Our target is a response regulator transcription factor from Chloroflexota, possibly just one domain of it: MKDEDRAERAFAAARSIIAELAASINEPTLRELFSQEALKSLPREKPIPERRVAAERFGGLTEREREVAMLIAQGKTNREIADTLVVSHRTVETHVSTILSKLGVSSHSQIAVWAVEVGLVKDGP

We start from this 89-residue minibinder: SDELERFFEELEERFGFGGELERVRRALEERVPPGSSPSDLLQAAEALLVAPYVVRKAKRLARGEISEEEFRRDARRAMRRYLEAAARQ

This is the structural model for those sequences.
């Protein structure tokens, strides 16, 4: 196991315990003071490279596959997606097939539900 | 105030918080809202002492100085003592 992975897990565990302690403090001002003081000595969570963060959060989908999934969640047909992305219909079908495989689902509707659930589609402005 | 001082002394003796006790005491003295009840102050002080202990153990785990099992055991012991103290209030 890499040292960096061990450190990340250790600090995540500490943050979890601090959150539990904070939740147990009845007085809101003291709770906020506690949280500020307790977290000061922890290193901030290290940012994961943007590509890896996006892939990990979004089921292993590449940037292009996420674009296709977003359009599916918006109700676009494969033809409309092809027109929007300026690619062939077959290219869109290949992307959809790969998305279905990576997510372990079998329909456009399941892709759309997943996209809303993981926050790939905005809730609004 | 005498209750808090005894509490800090007991925790230092049992857990060896070192400089974390000074930081916790300063935070309480400088930032606690006027009129806070003694019970609320004790709850916050207990939490402020447990948290640095857990952070220190996490840093040792991160450096490979203790095992994950040792970390979890020590953290659970500290949490149990905090919860017991809170239940008496």
């Amino acid at each position: 196991m890499k040292d960096e992975d061990r450190a990340e897990r250790a600090f995540a565990a500490a943050r979890s315990i601090i959150a539990e302690l904070a939740a147990s403090i009845n007085e809101p001002t003291l709770r906020e003071l506690f949280s500020q003081e307790a977290l000061k000595s922890l290193p901030r969570e290290k940012p994961i490279p943007e590509r890896r963060v996006a892939a990990e959060r979004f089921g292993g989908l590449t940037e292009r596959e996420r674009e296709v999934a977003m359009l599916i969640a918006q109700g676009k047909t494969n033809r409309e997606i092809a027109d929007t992305l300026v690619v062939s219909h077959r290219t869109v079908e290949t992307h959809v097939s790969t998305i279905l495989s990576k997510l372990g689902v079998s329909s456009h509707s399941q892709i759309a539900v997943w996209a809303v659930e993981v926050g790939l589609v905005k809730d609004g402005p | 105030s005498d209750e808090l001082e005894r509490f800090f002394e007991e925790l230092e003796e049992r857990f060896g918080f070192g400089g974390e006790l000074e930081r916790v005491r300063r935070a309480l003295e400088e930032r606690v809202p006027p009129g806070s009840s003694p019970s609320d102050l004790l709850q916050a002080a207990e939490a402020l002492l447990v948290a640095p202990y857990v952070v220190r153990k996490a840093k040792r785990l991160a450096r490979g100085e203790i095992s994950e099992e040792e970390f979890r055991r020590d953290a659970r012991r500290a949490m149990r003592r905090y919860l017991e103290a809170a239940a008496r209030q």

The site is largely helical. One end offers the target's Ala7, Ala10 and Phe11, the middle its hydrophobic Ile17, Leu21 and Phe34, and the other end its Ile25, Thr29 and Leu30, with Glu37 along one edge. The binder lays its third helix across this surface, flanked by its second and fourth.

Every structure and binding effect here is a prediction from modelled interfaces, not a measurement. We compare each variant with the parent, the best design so far, and substitutions are always in the binder.

## Position 62

We first evaluate Ala62 to Met, and this binder is predicted to bind far more weakly than the parent. Ala62, on the third helix, rests against the target's Ala7 and Phe11. With methionine, no reliable bound arrangement emerges, so we can only infer that the longer side chain lacks room.

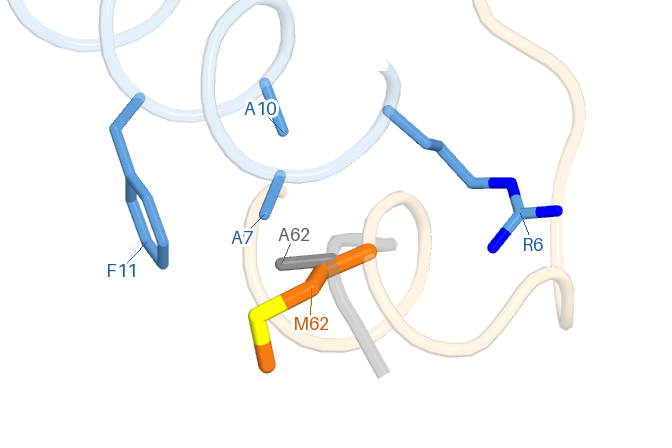
Ala62 to Met beside the target's Arg6, Ala7, Ala10 and Phe11, with the old side chain gray, the new one orange and target residues blue. Here and below, any dashes link polar atoms that lie close in one sampled model; the text goes by what most predictions agree on, which may be fewer bonds.

## Positions 43, 50 and 54

Next come Gln43 to Asn, Val50 to Phe and Val54 to Ser, and predicted binding is greatly diminished. In the parent, these third-helix residues meet the target's Ile25 and Asn26 backbone, its Leu21, and its Ala14 and Ile17, respectively. The variant cannot be placed with confidence. Shortening a hydrogen-bonding side chain, adding bulk or putting a hydroxyl against hydrocarbon could each be responsible.

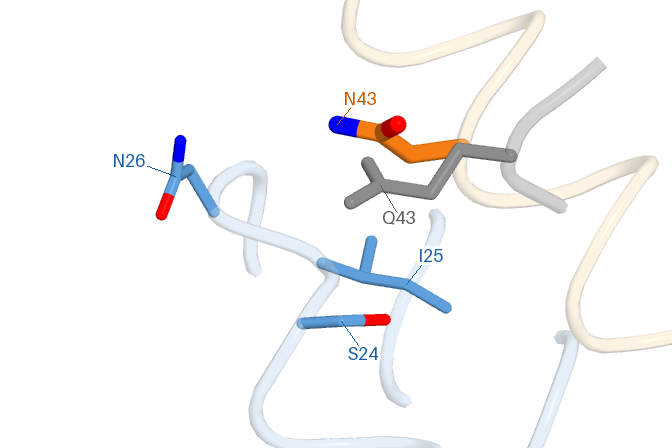
Gln43 to Asn, with the target's Ser24, Ile25 and Asn26.

## Positions 23, 48 and 62

Scoring Arg23 to Asn, Leu48 to Arg and Ala62 to Glu places the variant far below the parent. Asparagine cannot keep Arg23's salt bridge to the target's Glu37, and charges replace the nonpolar groups facing its Phe34 and Phe11. Any of these might hurt, but the modelled complex is too uncertain to say.

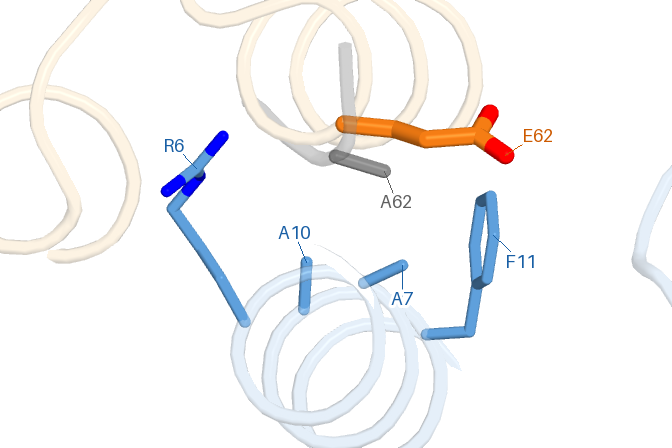
Ala62 to Glu, with the target's Arg6, Ala7, Ala10 and Phe11.

## Position 55

With Val55 to Met applied, binding is expected to fall sharply. Val55 sits on the third helix against the target's Leu42, and the variant finds no convincing fit. Methionine is also hydrophobic, so the likely problem is shape: a long chain replaces a compact, branched one.

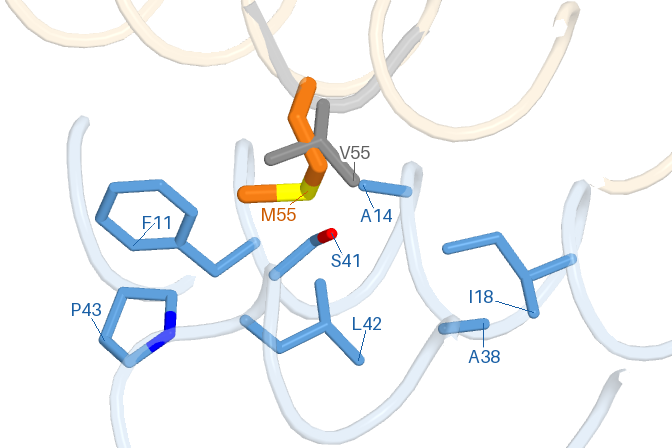
Val55 to Met among target residues including Ala38, Ser41 and Leu42.

## Position 48

Evaluating Leu48 to Tyr, we predict about the same binding as the parent's. Tyrosine keeps leucine's contacts with the target's Phe34 and Glu37 and adds a hydrogen bond to its Leu33 backbone. The ring seems to fit, but an extra bond need not be a net gain, and we keep leucine.

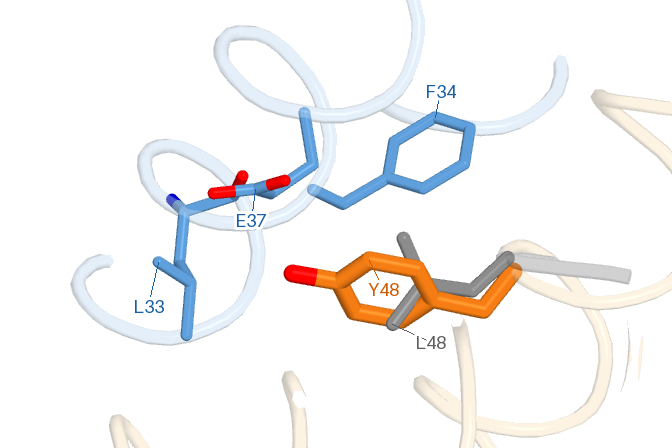
Leu48 to Tyr, with the target's Leu33, Phe34 and Glu37.

## Positions 43, 55 and 62

In the variant with Gln43 to Arg, Val55 to Ala and Ala62 to Gly, predicted binding is diminished. No dependable complex emerges. Arginine may disturb glutamine's hydrogen bond to the target's Asn26 backbone, while the smaller residues offer less surface to its Leu42, Ala7 and Phe11. Glycine can also loosen a helix.

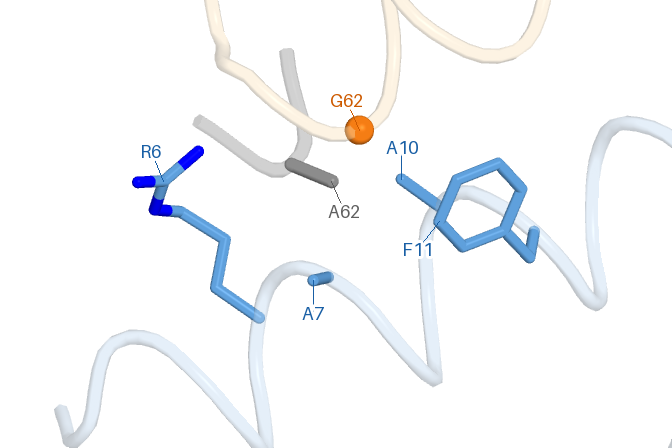
Ala62 to Gly, with the target's Arg6, Ala7, Ala10 and Phe11.

## Positions 48, 58 and 71

Leu48 to Gly, Ala58 to Glu and Phe71 to His together score far below the parent, with no trustworthy placement. Leu48 had covered the target's Phe34, and Phe71, on the fourth helix, its Ala13 and Ile17. Ala58 only grazed its Ala10, Phe11 and Ala14. Stripping hydrophobic surface and adding charge plausibly suits this nonpolar face poorly.

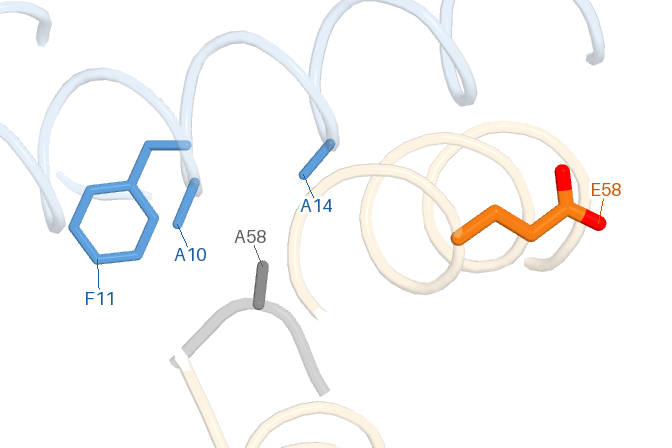
Ala58 to Glu, with the variant laid onto the parent's pose near the target's Ala10, Phe11 and Ala14.

## Positions 48 and 59

With Leu48 to Ile and Lys59 to Arg applied, the modelled binding is reduced. Arginine, like lysine, touches the target's Phe11 and hydrogen-bonds to its Ser41 backbone. Isoleucine keeps the target's Phe34 but loses Glu37. The binder's Arg31 also loses its salt bridge to Glu37, and Val32 and Asp40 lose their contacts, so even conservative changes may unsettle their surroundings.

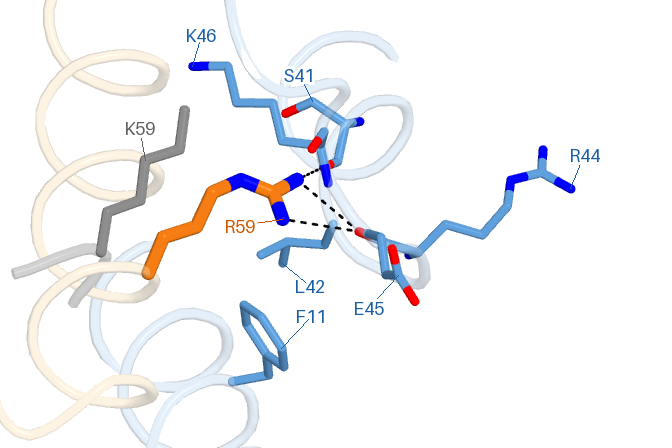
Lys59 to Arg near target residues including Phe11, Ser41 and Leu42.

## Positions 27, 40 and 82

We evaluate Ala27 to Ile, Asp40 to Trp and Tyr82 to Val, and this binder is predicted to bind more strongly. Position 27, on the second helix, goes from brushing the target's Leu33 to resting on its Glu37. Asp40 lay against the target's Glu27, acid beside acid, whereas tryptophan covers both Glu27 and Thr29. Neither residue at 82 makes a lasting contact.

The binder also shifts. Its Ala47, Leu48 and Val50 gain the target's Leu30, Leu33 and Phe34, respectively, while its Arg31 gives up the Glu37 salt bridge and loop residues 32 and 33 lose contact. Better hydrophobic packing may explain the gain, though no single substitution can take credit. All three carry forward in the new parent.

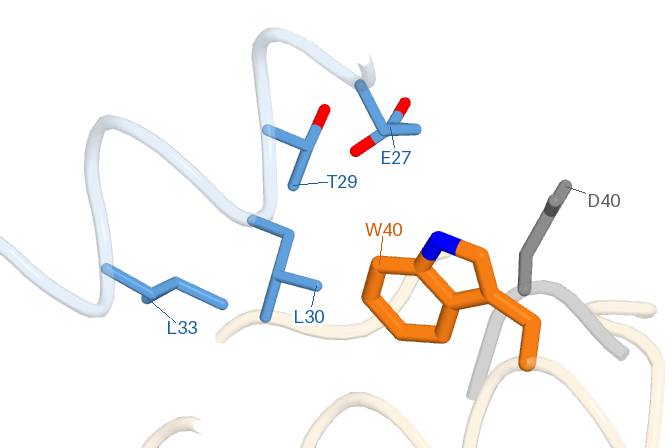
Asp40 to Trp, with the old binder laid onto the new pose beside the target's Glu27, Thr29, Leu30 and Leu33.

## Positions 31, 51 and 75

Now we have Arg31 to Glu, Ala51 to Ser and Ala75 to Arg, and predicted binding drops steeply, leaving no credible complex. Arg31 now pairs with the target's Glu32, so reversing its charge invites repulsion. Serine adds polarity where Ala51 nestles against the target's Phe34, Glu37 and Ala38, and arginine brings bulk and charge near its Ile17 and Leu21.

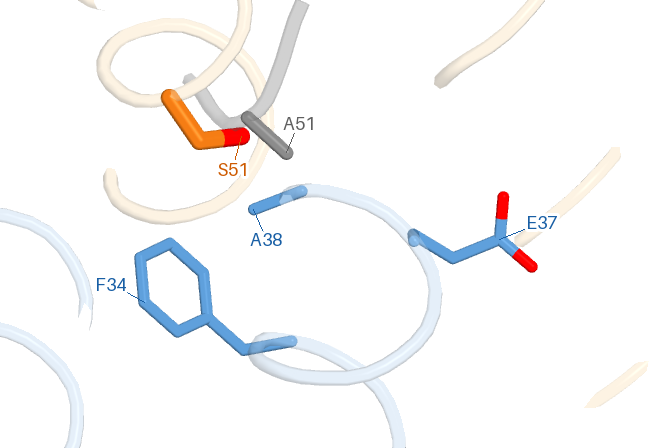
Ala51 to Ser, with the target's Phe34, Glu37 and Ala38.

## Positions 23 and 50

Scoring Arg23 to Lys with Val50 to Tyr puts the variant about level with the parent. Lysine drops the salt bridge to the target's Glu37, while tyrosine reaches beyond its Phe34 to Ile17, Ile18 and Leu21. The binder's Ala51 trades the target's Phe34 and Glu37 for Ile18. Gains and losses may cancel, and the parent stays.

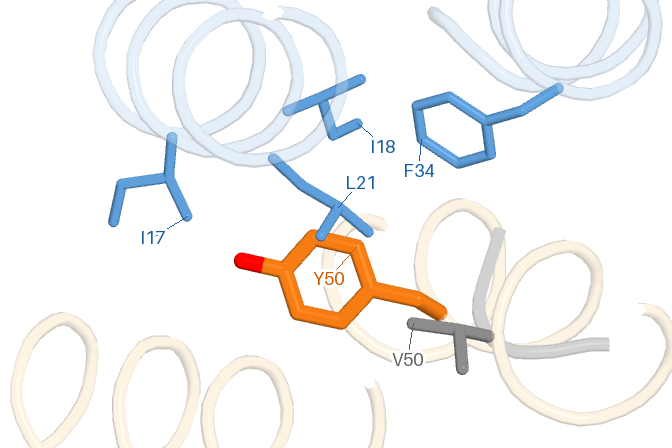
Val50 to Tyr, with the target's Ile17, Ile18, Leu21 and Phe34.

## Positions 62 and 79

With Ala62 to Gln and Met79 to Phe applied, binding is expected to weaken. Both keep their target partners: Ala7 and Phe11 for position 62, and Leu21, Ile25 and Phe34 for 79. However, the binder's Ala51 leaves the target's Phe34 and Glu37, and its Arg72 leaves Ile17. Perhaps the larger side chains prop the surfaces apart.

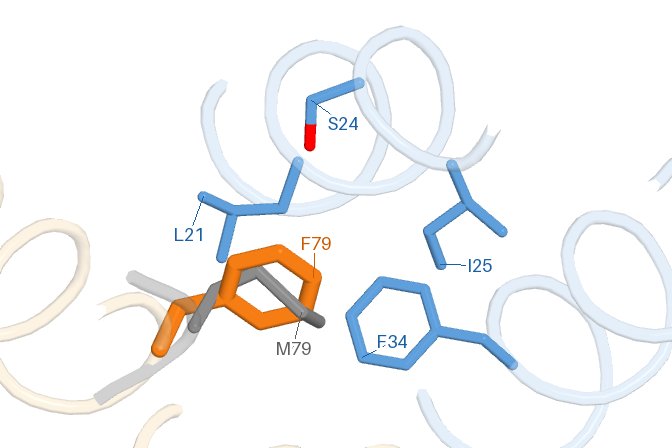
Met79 to Phe, with the target's Leu21, Ser24, Ile25 and Phe34.

## Positions 32 and 47

Evaluating Val32 to Ala with Ala47 to Leu, we predict stronger binding than the parent's. Loop position 32 has no stable target contact either way. Ala47 reached only the target's Leu30, whereas leucine also meets Ile25 and Phe34. Filling that hydrophobic space is the likely benefit, although it is not tested alone. Trp40 loses the target's Glu27, and both substitutions carry forward.

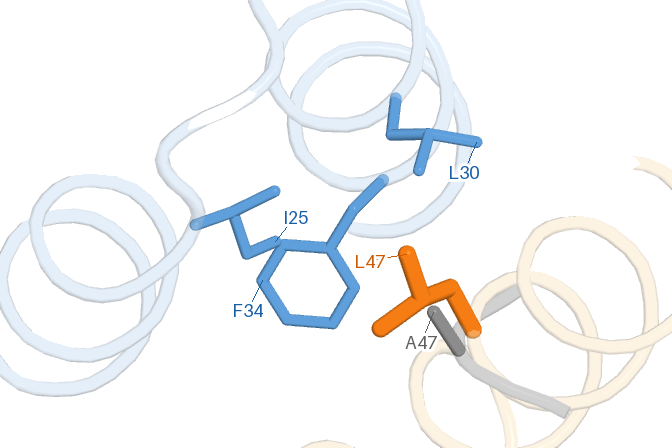
Ala47 to Leu, with the target's Ile25, Leu30 and Phe34.

## Positions 58 and 83

For Ala58 to Trp with Leu83 to Met, predicted binding is diminished. Tryptophan extends alanine's contact with the target's Phe11 to Ala10, Ala14 and Pro43, and hydrogen-bonds to the Ala10 backbone. But the binder's Lys59 and Ala62 both lose Phe11, suggesting that the ring displaces its neighbors. Methionine only skims the target's Ser24, where leucine sat closely.

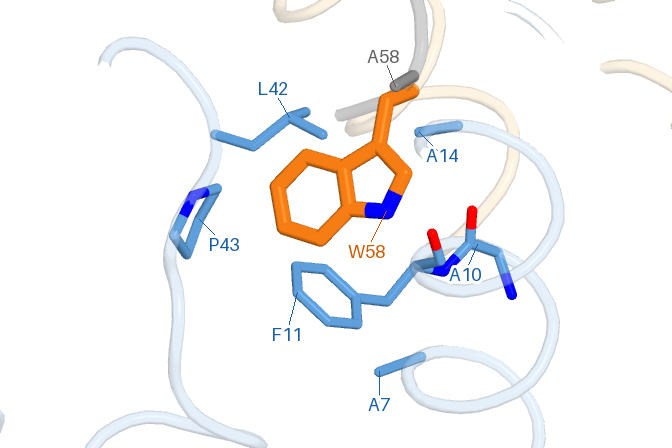
Ala58 to Trp among target residues including Ala10, Phe11, Ala14 and Pro43.

## Positions 31, 40 and 62

Scoring places Arg31 to Leu, Trp40 to Thr and Ala62 to Thr far below the parent. Leucine keeps the target's Leu33 but cannot hydrogen-bond to its Gln36. Thr40 loses tryptophan's hold on the target's Thr29 and Leu30. Thr62 adds the target's Ala10, yet the binder's Ala58 loses Phe11. Both ends of the interface may be suffering.

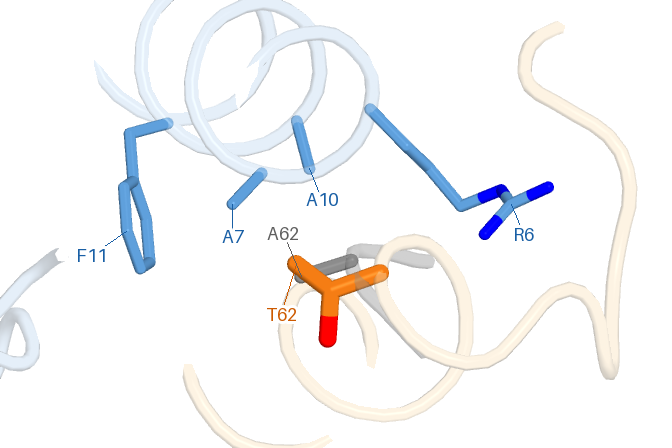
Ala62 to Thr, with the target's Arg6, Ala7, Ala10 and Phe11.

## Positions 55 and 76

With Val55 to Ala and Arg76 to Gly applied, predicted binding is greatly reduced. Valine fitted against the target's Ala38, Ser41 and Leu42, and alanine hardly reaches the first two. Glycine gives up Arg76's contact with the target's Ile17 and its salt bridge to Glu20. The binder's Arg72 takes over that bridge, apparently without making up for the lost packing.

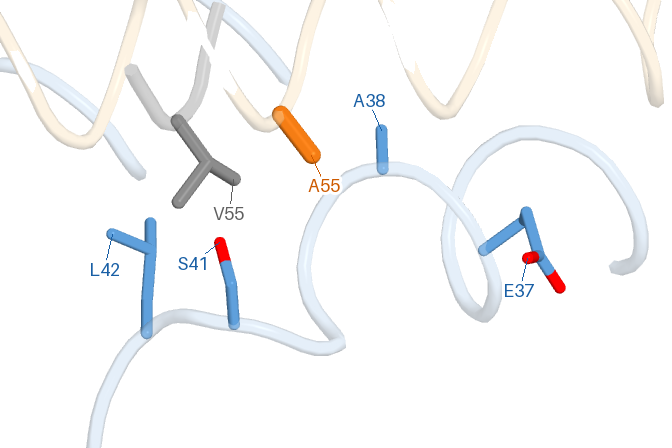
Val55 to Ala, with the target's Glu37, Ala38, Ser41 and Leu42.

## Positions 47 and 51

We evaluate Leu47 to Gln and Ala51 to Lys, and this binder is predicted to bind far more weakly, with no well-defined complex. Both parent residues touch the target's Phe34. Glutamine would bring an amide into a hydrophobic cluster, and lysine, despite the target's nearby Glu37, probably needs more room than alanine's niche allows.

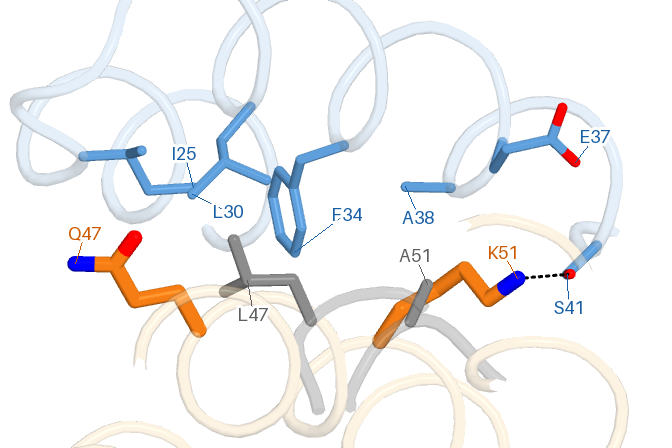
Ala51 to Lys and Leu47 to Gln, near target residues including Leu30, Phe34 and Glu37.

## Position 83

In the Leu83 to Lys variant, predicted binding is roughly preserved. On the fourth helix, lysine keeps leucine's contact with the target's Ser24 and adds hydrogen bonds to its side chain and backbone. Such bonds compete with water, which may be why they bring no clear gain. We keep leucine.

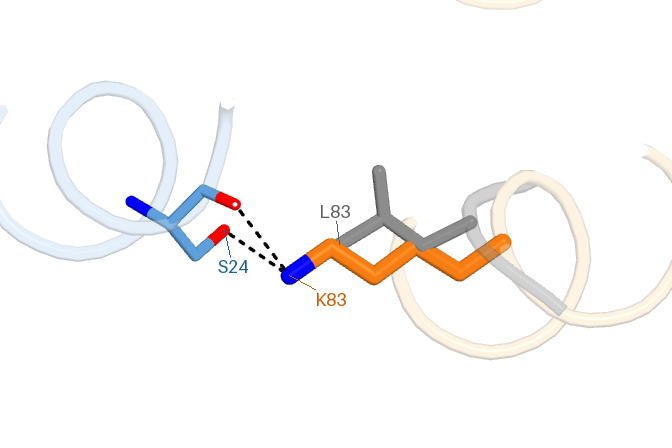
Leu83 to Lys beside the target's Ser24.

## Position 59

Scoring Lys59 to Tyr places it above the parent. By now lysine touches the target's Phe11 but lacks its original hydrogen bond to the Ser41 backbone. Tyrosine makes both contacts, plausibly because its rigid ring suits an aromatic neighbor while holding a hydroxyl in position. This substitution is tested alone, so it earns the credit, and we keep it.

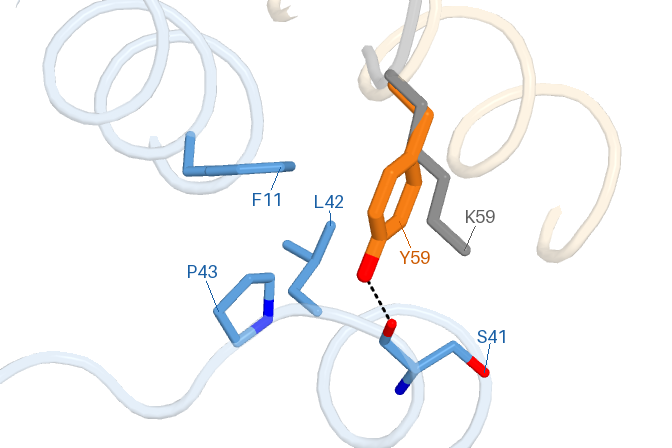
Lys59 to Tyr, with the target's Phe11, Ser41, Leu42 and Pro43.

## What this target wants

That variant is our best overall, with a confidently modelled interface and predicted binding far better than at the start. It carries Ile27, Ala32, Trp40, Leu47, Tyr59 and Val82: SDELERFFEELEERFGFGGELERVRRILEERAPPGSSPSWLLQAAELLLVAPYVVRKAYRLARGEISEEEFRRDARRAMRRVLEAAARQ

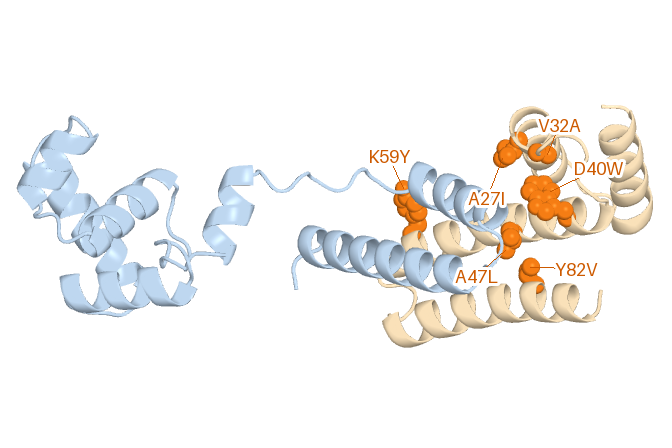
The final complex, with the target pale blue, the binder pale orange and side chains that differ from the start as orange spheres.

The predictions favor a largely hydrophobic third helix with side chains sized to their places. They favor a large aromatic at 40 over the target's Thr29, Leu30 and Leu33, and leucine at 47 against its Ile25 and Leu30, though both arrived with other substitutions. Tyrosine at 59, joining the target's Phe11 and Ser41 backbone, has the most direct support. Between them, the favored design keeps a small alanine at 51 and a compact valine at 55, and it keeps alanine at 58 and 62.

On the flanks, the binder's Phe71 and Met79 cover the target's Ile17, Leu21 and Phe34, and its Ile27 rests on Glu37. Arginines at 23, 31 and 76 meet the target's Glu37, Gln36 and Glu20, respectively. Tyrosine at 48 and lysine at 83 are tolerated without predicted gain.

The predictions argue against methionine at 55 or 62 and, less directly, against shrinking 55, enlarging 58 or putting polar groups at 47 and 51. Above all, they favor new contacts that leave the neighboring packing intact.